# A nanobody against an anti-sigma factor antagonist

Our starting design was a 125-residue nanobody that sat with its CDR3 loop against a mostly helical surface of the target, an anti-sigma factor antagonist from the Bacteroidota/Chlorobiota group.

The target: MYFTINAEDNKYFIMCEGSLNAASVEEFRNTVEPFINEFRAPIVIDLDKVDYVSSAGIRAFLLLFRAAMAKAPQTGLHFMDMVTLANISPQVQQILDISGLSDSLKQWNEERNPQG

The starting nanobody: EVQLLESGGGLVQPGGSLRLSCAASGRSFSRLNVGWFRQAPGKGREFVATIRASLGATYYGDSVKGRFTISRDNSKNTAYLQMNSLRAEDTAVYYCAAGLDVNVPVDDEETYMYWGQGTQVTVSS

Folding the sequences together gives this model.
Amino acid sequence: MYFTINAEDNKYFIMCEGSLNAASVEEFRNTVEPFINEFRAPIVIDLDKVDYVSSAGIRAFLLLFRAAMAKAPQTGLHFMDMVTLANISPQVQQILDISGLSDSLKQWNEERNPQG
Amino acid sequence: EVQLLESGGGLVQPGGSLRLSCAASGRSFSRLNVGWFRQAPGKGREFVATIRASLGATYYGDSVKGRFTISRDNSKNTAYLQMNSLRAEDTAVYYCAAGLDVNVPVDDEETYMYWGQGTQVTVSS
């Protein structure tokens, strides 16, 4: 995978390109998790050029959100405000829906901001 | 946030039975996989059983299959582990754990987001 990192508007934009699978997941985690563990600003994971996510990739997203949950008390932010997945292609969106991750993210957003 | 509280541990003779309970606080219990892991003294944590949120499918570690039964009651926000035909090697601290119902292996402890404090089970004559 390739990564391009830009800082803009008090956020880090991490553009990912390629396939997130068993062969690339270690590189993804090593690139992205330090931004959470040494948190300075929210991160946006730009998936526009990601064409596939395997079950290993789903696990990598779970571990990223778990890291954000662990760090959140020190940041004053909810963990869902620390990490955003953006520009998800229709093909990857179907994978997230089938995996159950989309429903889990939706539930976490609802718990963050319960509509009374 | 989900908080898990185990109960039902104790001392039992070989061949006996125990039922562990895992009570959850939180509105998302019905959407979570709930599982049990155990840790014997001087050993790593071992997968025991999981029940998925979707369809209620059950999974068991090889060492407990046929003797243990996992179940859940979403109306009570509680999961249960019925342990029959207990053996000395079942002696351990049993931890309740909950994770998102996503496409990851159910025996991968790192994917479980919420953990209880553990309850001791001792099988001794």
């Amino acid at each position: 995978m390739y990564f391009t990192i830009n800082a803009e508007d008090n956020k880090y934009f991490i553009m990912c390109e390629g396939s997130l699978n068993a062969a690339s997941v270690e590189e993804f985690r090593n690139t992205v998790e330090p931004f959470i563990n040494e948190f300075r600003a929210p991160i946006v994971i730009d998936l526009d050029k990601v064409d596939y996510v395997s079950s290993a990739g789903i696990r990598a997203f779970l571990l990223l959100f778990r890291a954000a949950m662990a760090k959140a008390p020190q940041t004053g932010l909810h963990f869902m405000d620390m990490v955003t997945l953006a520009n998800i292609s229709p093909q990857v969106q179907q994978i997230l829906d089938i995996s159950g991750l989309s429903d889990s993210l939706k539930q976490w957003n609802e718990e963050r901001n319960p509509q009374g | 946030e989900v908080q898990l509280l185990e109960s039902g541990g104790g001392l039992v003779q070989p061949g006996g039975s125990l039922r562990l309970s895992c009570a959850a606080s939180g509105r998302s219990f019905s959407r979570l996989n709930v599982g049990w892991f155990r840790q014997a003294p001087g050993k790593g944590r071992e997968f025991v059983a999981t029940i998925r949120a979707s369809l209620g499918a059950t999974y068991y570690g090889d060492s407990v299959k046929g003797r243990f039964t996992i179940s859940r009651d979403n109306s009570k926000n509680t999961a249960y582990l019925q342990m029959n035909s207990l053996r000395a090697e079942d002696t351990a601290v049993y931890y309740c754990a909950a994770g998102l119902d996503v496409n990851v292996p159910v025996d991968d402890e790192e994917t479980y987001m919420y953990w209880g404090q553990g309850t001791q089970v001792t099988v001794s004559s």

We number residues sequentially along each chain, without an antibody scheme. The binder's Leu100, Val104 and Thr111 gathered around target Leu62, and its Met113 and Tyr114 rested on target Met69. Its Asp108 and Glu110 formed salt bridges with target Arg59. Every structure and binding change here came from computer prediction, and nothing was measured at the bench.

We compare each mutant with the parent sequence, meaning the best design up to that point.

## 1. Leu100 and Tyr114

We began with leucine 100 to tyrosine and tyrosine 114 to threonine. The leucine had touched target Leu62, Ser104 and Trp108, and the tyrosine target Met69. Once these substitutions were made, the binder was predicted to grip far more loosely than the parent sequence. No reliable pose emerged, so contacts could not tell us why.

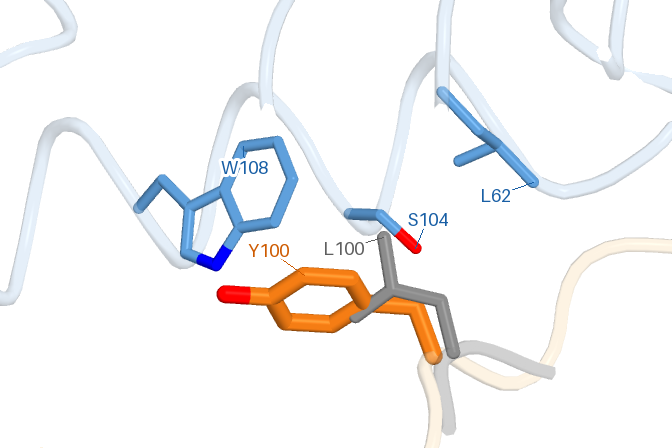
Leucine 100 to tyrosine, overlaid on the parent pose, with the old side chain gray, the new one orange, and target Leu62, Ser104 and Trp108 blue. Only one of the repeated predictions is pictured each time, with dashes for its possible hydrogen bonds; only those that persist from model to model count as bonds in the text.

## 2. Leu100 and Asp108

Next came leucine 100 to threonine, beside target Leu62, and aspartate 108 to glutamate, at the salt bridge with target Arg59. Next to the parent sequence, this mutant was modelled as binding far worse. Its placement was uncertain, but a small, polar threonine may have covered the hydrophobic patch poorly.

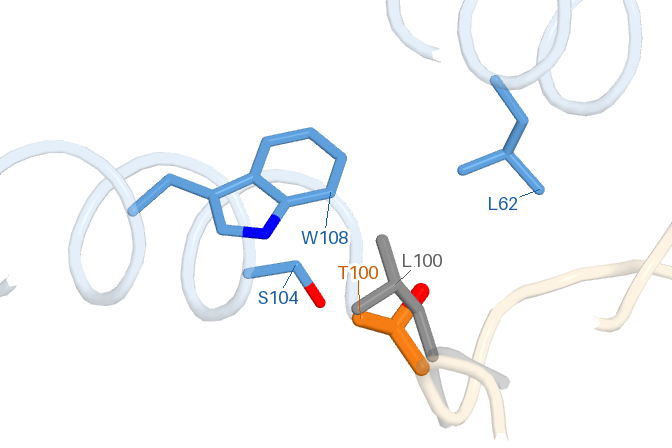
Leucine 100 to threonine on the parent pose, with target Leu62, Ser104 and Trp108.

## 3. Asp108 and Tyr112

Aspartate 108 to glutamine neutralized a partner of target Arg59, while tyrosine 112 to tryptophan enlarged a residue that grazed target Arg66. In this mutant, the predicted hold was much weaker. Lost charge pairing was a plausible cause, though we had no dependable structure to check.

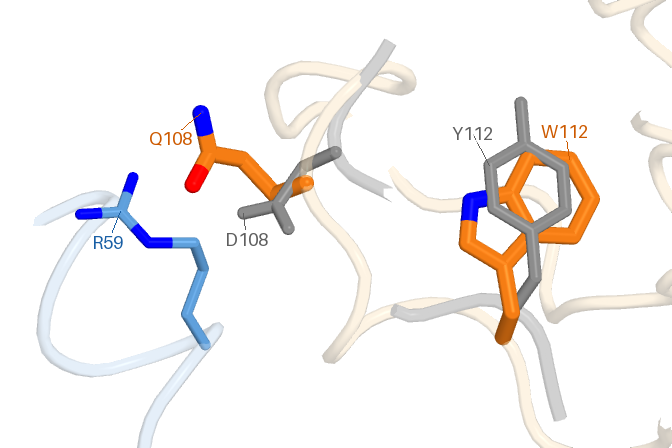
Aspartate 108 to glutamine and tyrosine 112 to tryptophan, with target Arg59.

## 4. Arg31 and Asp101

Here we had arginine 31 to glycine, in CDR1, and aspartate 101 to threonine. The arginine had only brushed target Gln107, and the aspartate target Ser99 and Gly100. The pair yielded a far looser binder in the prediction. It had no settled pose, and such faint original contacts did not explain the loss.

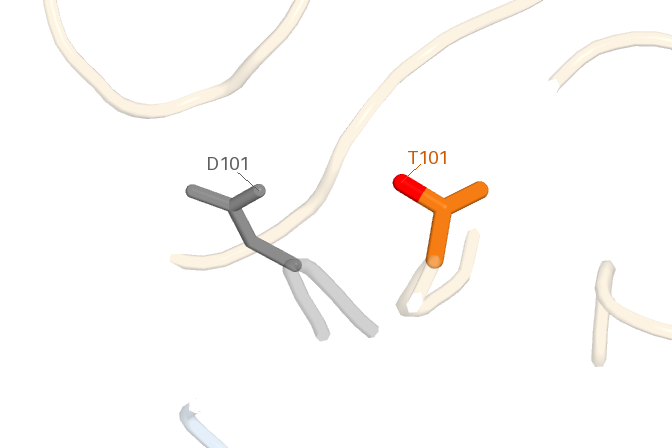
Aspartate 101 to threonine on the parent pose, with no target residue near enough to draw.

## 5. Tyr114

Tyrosine 114 to asparagine removed the ring lying against target Met69. When binding was computed, the result was a loss relative to the parent sequence. The new contacts were unresolved, but methionine pairs well with aromatic rings, and a small amide probably made a poor replacement.

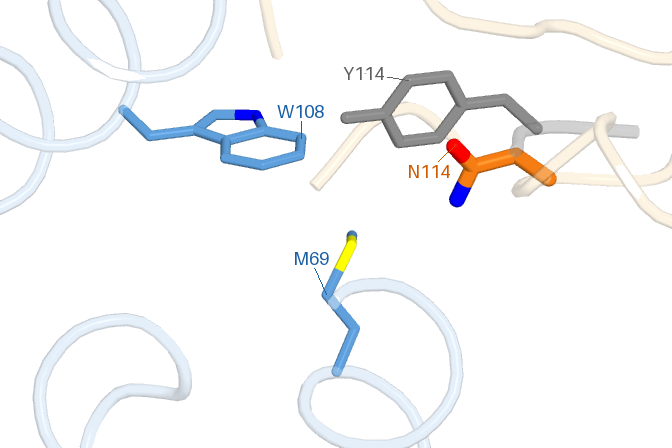
Tyrosine 114 to asparagine, with target Met69 and Trp108.

## 6. Asp101 and Glu110

Aspartate 101 to threonine, near target Ser99, now came with glutamate 110 to aspartate. The glutamate had made a salt bridge with target Arg59 and a backbone hydrogen bond to target Arg66. With both in place, the expected grip was far looser. No trustworthy pose resulted. The shorter acid may have fallen short of its partner, or the threonine may have disturbed the loop.

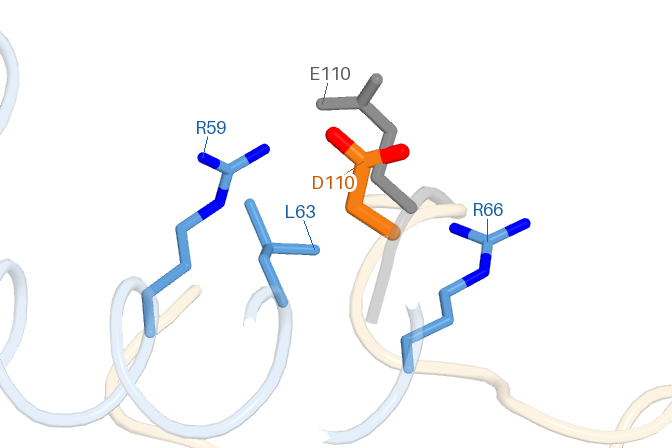
Glutamate 110 to aspartate on the parent pose, with target Arg59, Leu63 and Arg66.

## 7. Thr111

Threonine 111 to valine exchanged a hydroxyl for a methyl group against target Arg59 and Leu62. Compared with the parent sequence, the mutant was predicted to bind about equally well, and it was not kept. Valine touched the same residues, suggesting that shape mattered more than the hydroxyl.

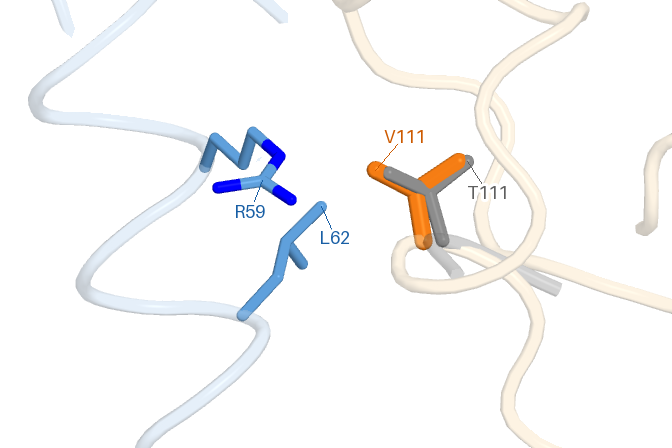
Threonine 111 to valine, with target Arg59 and Leu62.

## 8. Arg31 and Asp108

Arginine 31 to serine altered the light touch on target Gln107, and aspartate 108 to glycine removed an acid from target Arg59. The modelled hold was weaker, leaving the starting design as our parent sequence. The pose was unclear, although the missing salt bridge was again a reasonable suspect.

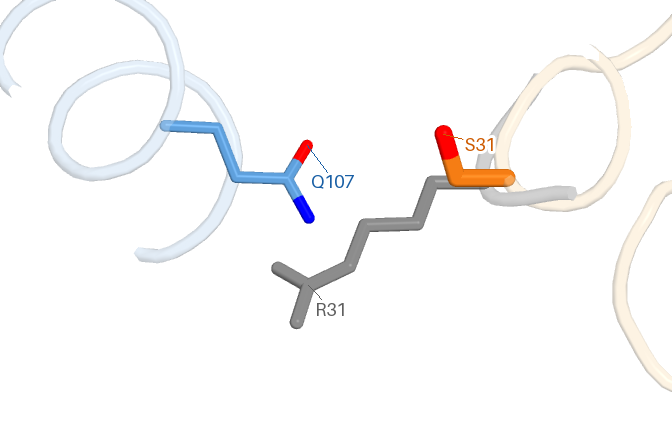
Arginine 31 to serine, with target Gln107.

## 9. Arg31 and Leu100

Then came arginine 31 to threonine, at the edge of target Gln107, and leucine 100 to tryptophan, over target Leu62, Ser104 and Trp108. Together they yielded a tighter predicted binder, which became the parent sequence.

Tryptophan kept the leucine's contacts and also reached target Phe65, Met69, Phe79, Leu101 and Leu105. The threonine settled against target Gln107, while binder Arg27 gained contact with target Trp108 and a salt bridge with target Glu111. In exchange, binder Val102 left target Gly100, and binder Met113 left target Trp108.

The broad indole ring probably filled a hydrophobic pocket that leucine had only partly occupied. The earlier tyrosine, with its different shape and polar tip, may have fitted poorly. Neither was tested alone, however, so we cannot assign the credit.

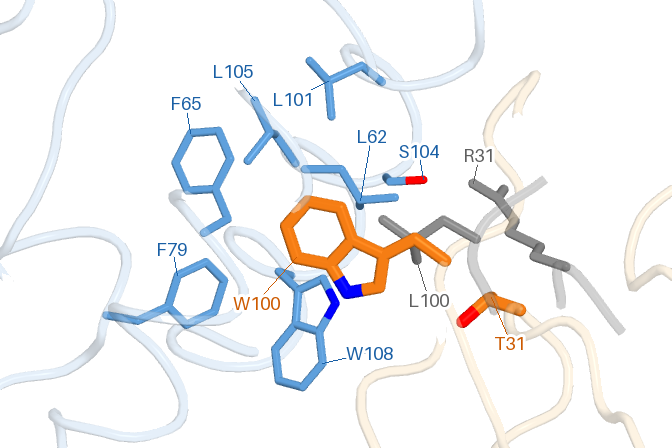
Leucine 100 to tryptophan and arginine 31 to threonine, with target Leu62, Phe65, Phe79, Leu101, Ser104, Leu105 and Trp108.

## 10. Asp101

Aspartate 101 to asparagine neutralized a residue skimming target Ser99, Gly100 and Ser104. The binding calculation showed rough parity with the parent sequence, so aspartate stayed. The same faint contacts persisted, and the charge seemed dispensable.

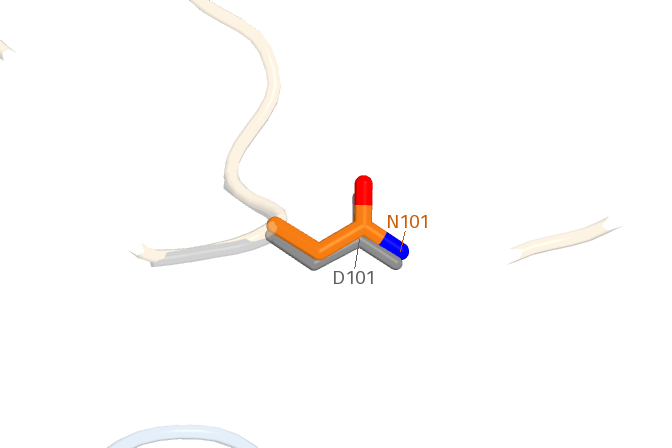
Aspartate 101 to asparagine, with no target residue near enough to draw.

## 11. Asp108 and Met113

Aspartate 108 to threonine, opposite target Arg59, accompanied methionine 113 to isoleucine, against target Leu62, Arg66 and Met69. Once both were made, the predicted grip was far looser. The model found no convincing placement. Losing the acid could have hurt, as could introducing a side chain that branched close to the backbone.

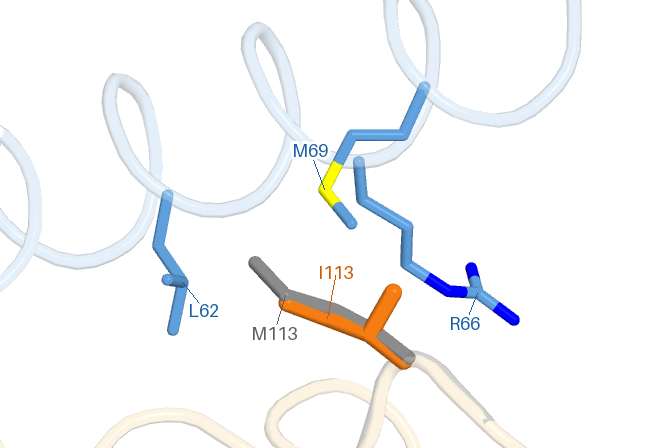
Methionine 113 to isoleucine on the parent pose, with target Leu62, Arg66 and Met69.

## 12. Phe29 and Met113

Phenylalanine 29 to isoleucine changed a CDR1 residue with no consistent target contact, and methionine 113 to phenylalanine changed one lying on target Leu62, Arg66 and Met69. Next to the parent sequence, this mutant bound better in the model, and both substitutions were carried forward.

The isoleucine likewise found no lasting partner, the new ring kept methionine's neighbors, and binder Tyr112 lost a backbone hydrogen bond to target Arg66. A flat, rigid ring may have fitted that surface more snugly, though an indirect effect from CDR1 remained possible.

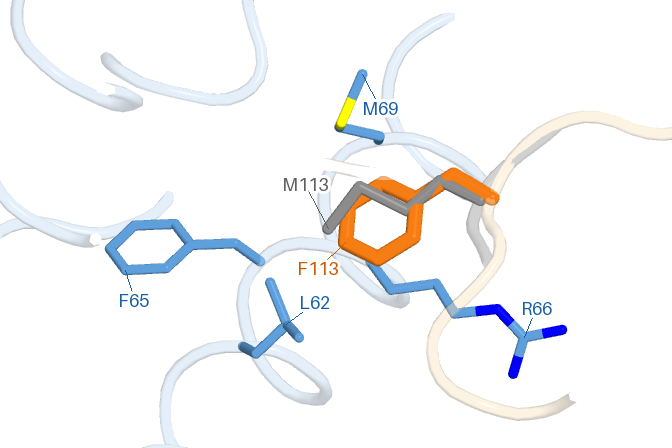
Methionine 113 to phenylalanine, with target Leu62, Phe65, Arg66 and Met69.

## 13. Val104 and Phe113

Valine 104 to methionine, against target Arg59 and Leu62, was paired with phenylalanine 113 to serine, against target Leu62, Arg66 and Met69. In this mutant, the computed hold was much weaker. Without a firm pose, we could only infer that serine left hydrophobic surface uncovered or that methionine crowded its neighbors.

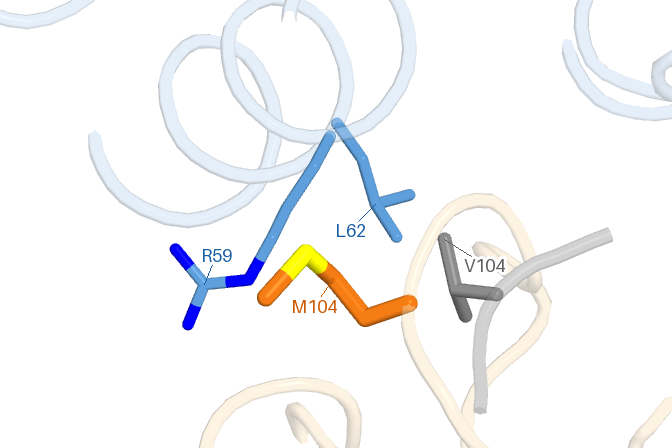
Valine 104 to methionine on the parent pose, with target Arg59 and Leu62.

## 14. Thr111

Threonine 111 to valine returned, with the threonine now resting on target Leu62. Applied to this parent sequence, it yielded a roughly equivalent predicted binder and was set aside. Valine preserved the contact, again suggesting that the hydroxyl added little.

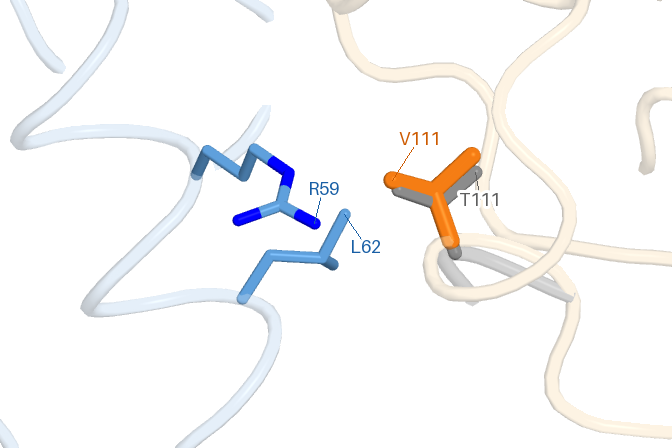
Threonine 111 to valine, with target Arg59 and Leu62.

## 15. Asn103

Asparagine 103 to aspartate added a charge to a residue that lay against target Ser99, their backbones hydrogen-bonded. When binding was computed, the result was a gain, and this mutant became the parent sequence.

Aspartate kept those interactions, while binder Tyr114 lost a contact with target Trp108, so the contacts did not explain the gain. Perhaps the charge suited a face bearing target Arg59 and Arg66, or steadied the binder's loop.

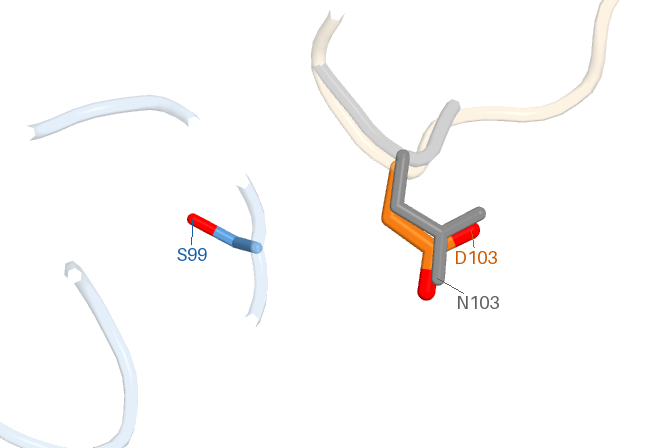
Asparagine 103 to aspartate, with target Ser99.

## 16. Glu110

Glutamate 110 to arginine reversed the charge of a residue linked to target Arg59 and Arg66. With that substitution, the binder was expected to grip far more loosely. No clear pose survived, and repulsion from those arginines was the likely reason.

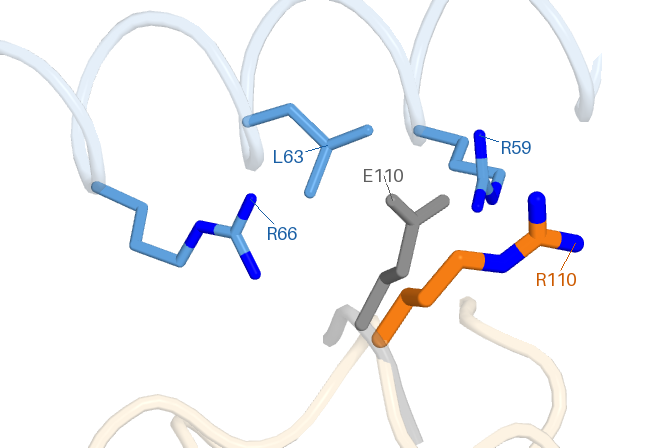
Glutamate 110 to arginine on the parent pose, with target Arg59, Leu63 and Arg66.

## 17. Asp103 and Asp108

Aspartate 103 to glutamate lengthened the side chain at target Ser99, and aspartate 108 to asparagine neutralized the one at target Arg59. Beside the parent sequence, the mutant was predicted to bind far worse. Its arrangement was unresolved. Asparagine could not form a salt bridge, which may have mattered, but the longer glutamate could also have contributed.

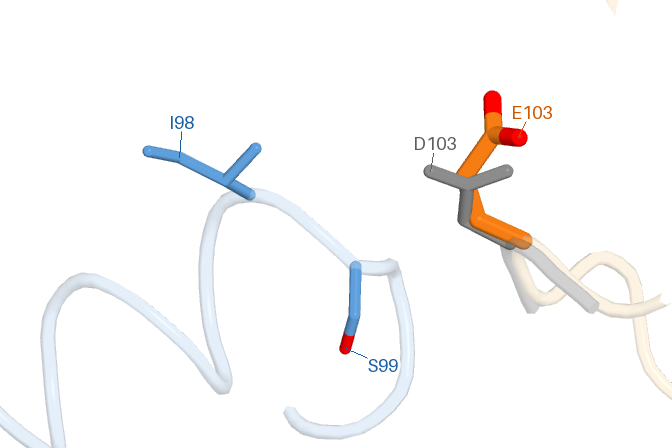
Aspartate 103 to glutamate, with target Ile98 and Ser99.

## 18. Asp101

Aspartate 101 to serine shortened the residue brushing target Ser99, Gly100 and Ser104. The modelled hold was weaker, and the parent sequence stood. The light contacts were unchanged and offered no explanation. Since asparagine had been tolerated and both threonine mutants had lost ground, an aspartate-like shape may have supported the loop.

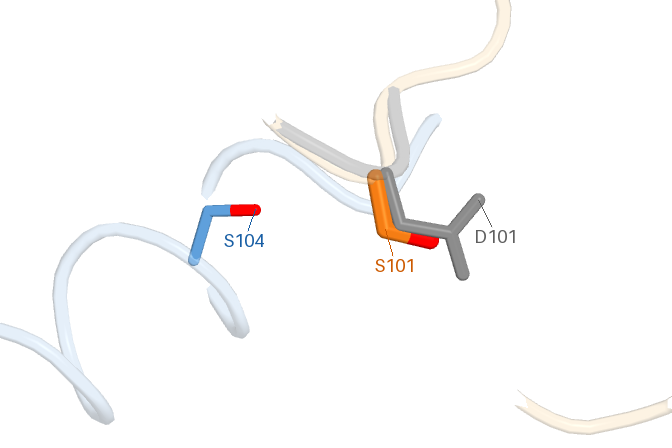
Aspartate 101 to serine, with target Ser104.

## What this target wants from a binder

The best design was mutant 15, predicted to bind far better than the start and with a confidently modelled interface. It carried phenylalanine 29 to isoleucine, arginine 31 to threonine, leucine 100 to tryptophan, asparagine 103 to aspartate and methionine 113 to phenylalanine.

Its sequence: EVQLLESGGGLVQPGGSLRLSCAASGRSISTLNVGWFRQAPGKGREFVATIRASLGATYYGDSVKGRFTISRDNSKNTAYLQMNSLRAEDTAVYYCAAGWDVDVPVDDEETYFYWGQGTQVTVSS

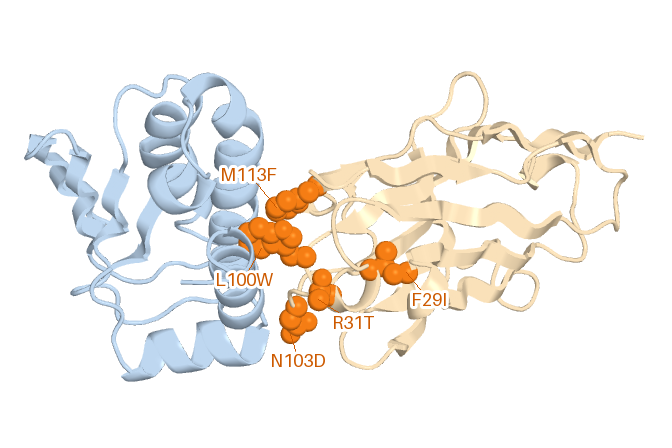
The final complex, with the target pale blue, the binder pale orange and side chains that differ from the start as orange spheres.

So what did the predictions favor? At the center, they favored aromatic binder residues: Trp100 in the pocket around target Leu62, Phe65 and Leu105, with Phe113 and Tyr114 against target Met69. Around these, they favored acids: binder Asp108 and Glu110 facing target Arg59, and binder Asp103 beside target Ser99. The binder's Arg27 and Thr31 extended the interface to target Glu111 and Gln107. Binder position 111 accepted threonine or valine, and position 101 aspartate or asparagine.

In the binder, the predictions argued against arginine at 110, asparagine at 114 and serine at 101. They also disfavored every mutant that replaced Asp108 or put a small polar residue at 100 or 113. Those last lessons, like the preference for Trp100 and Phe113, rested on paired substitutions and were therefore less certain.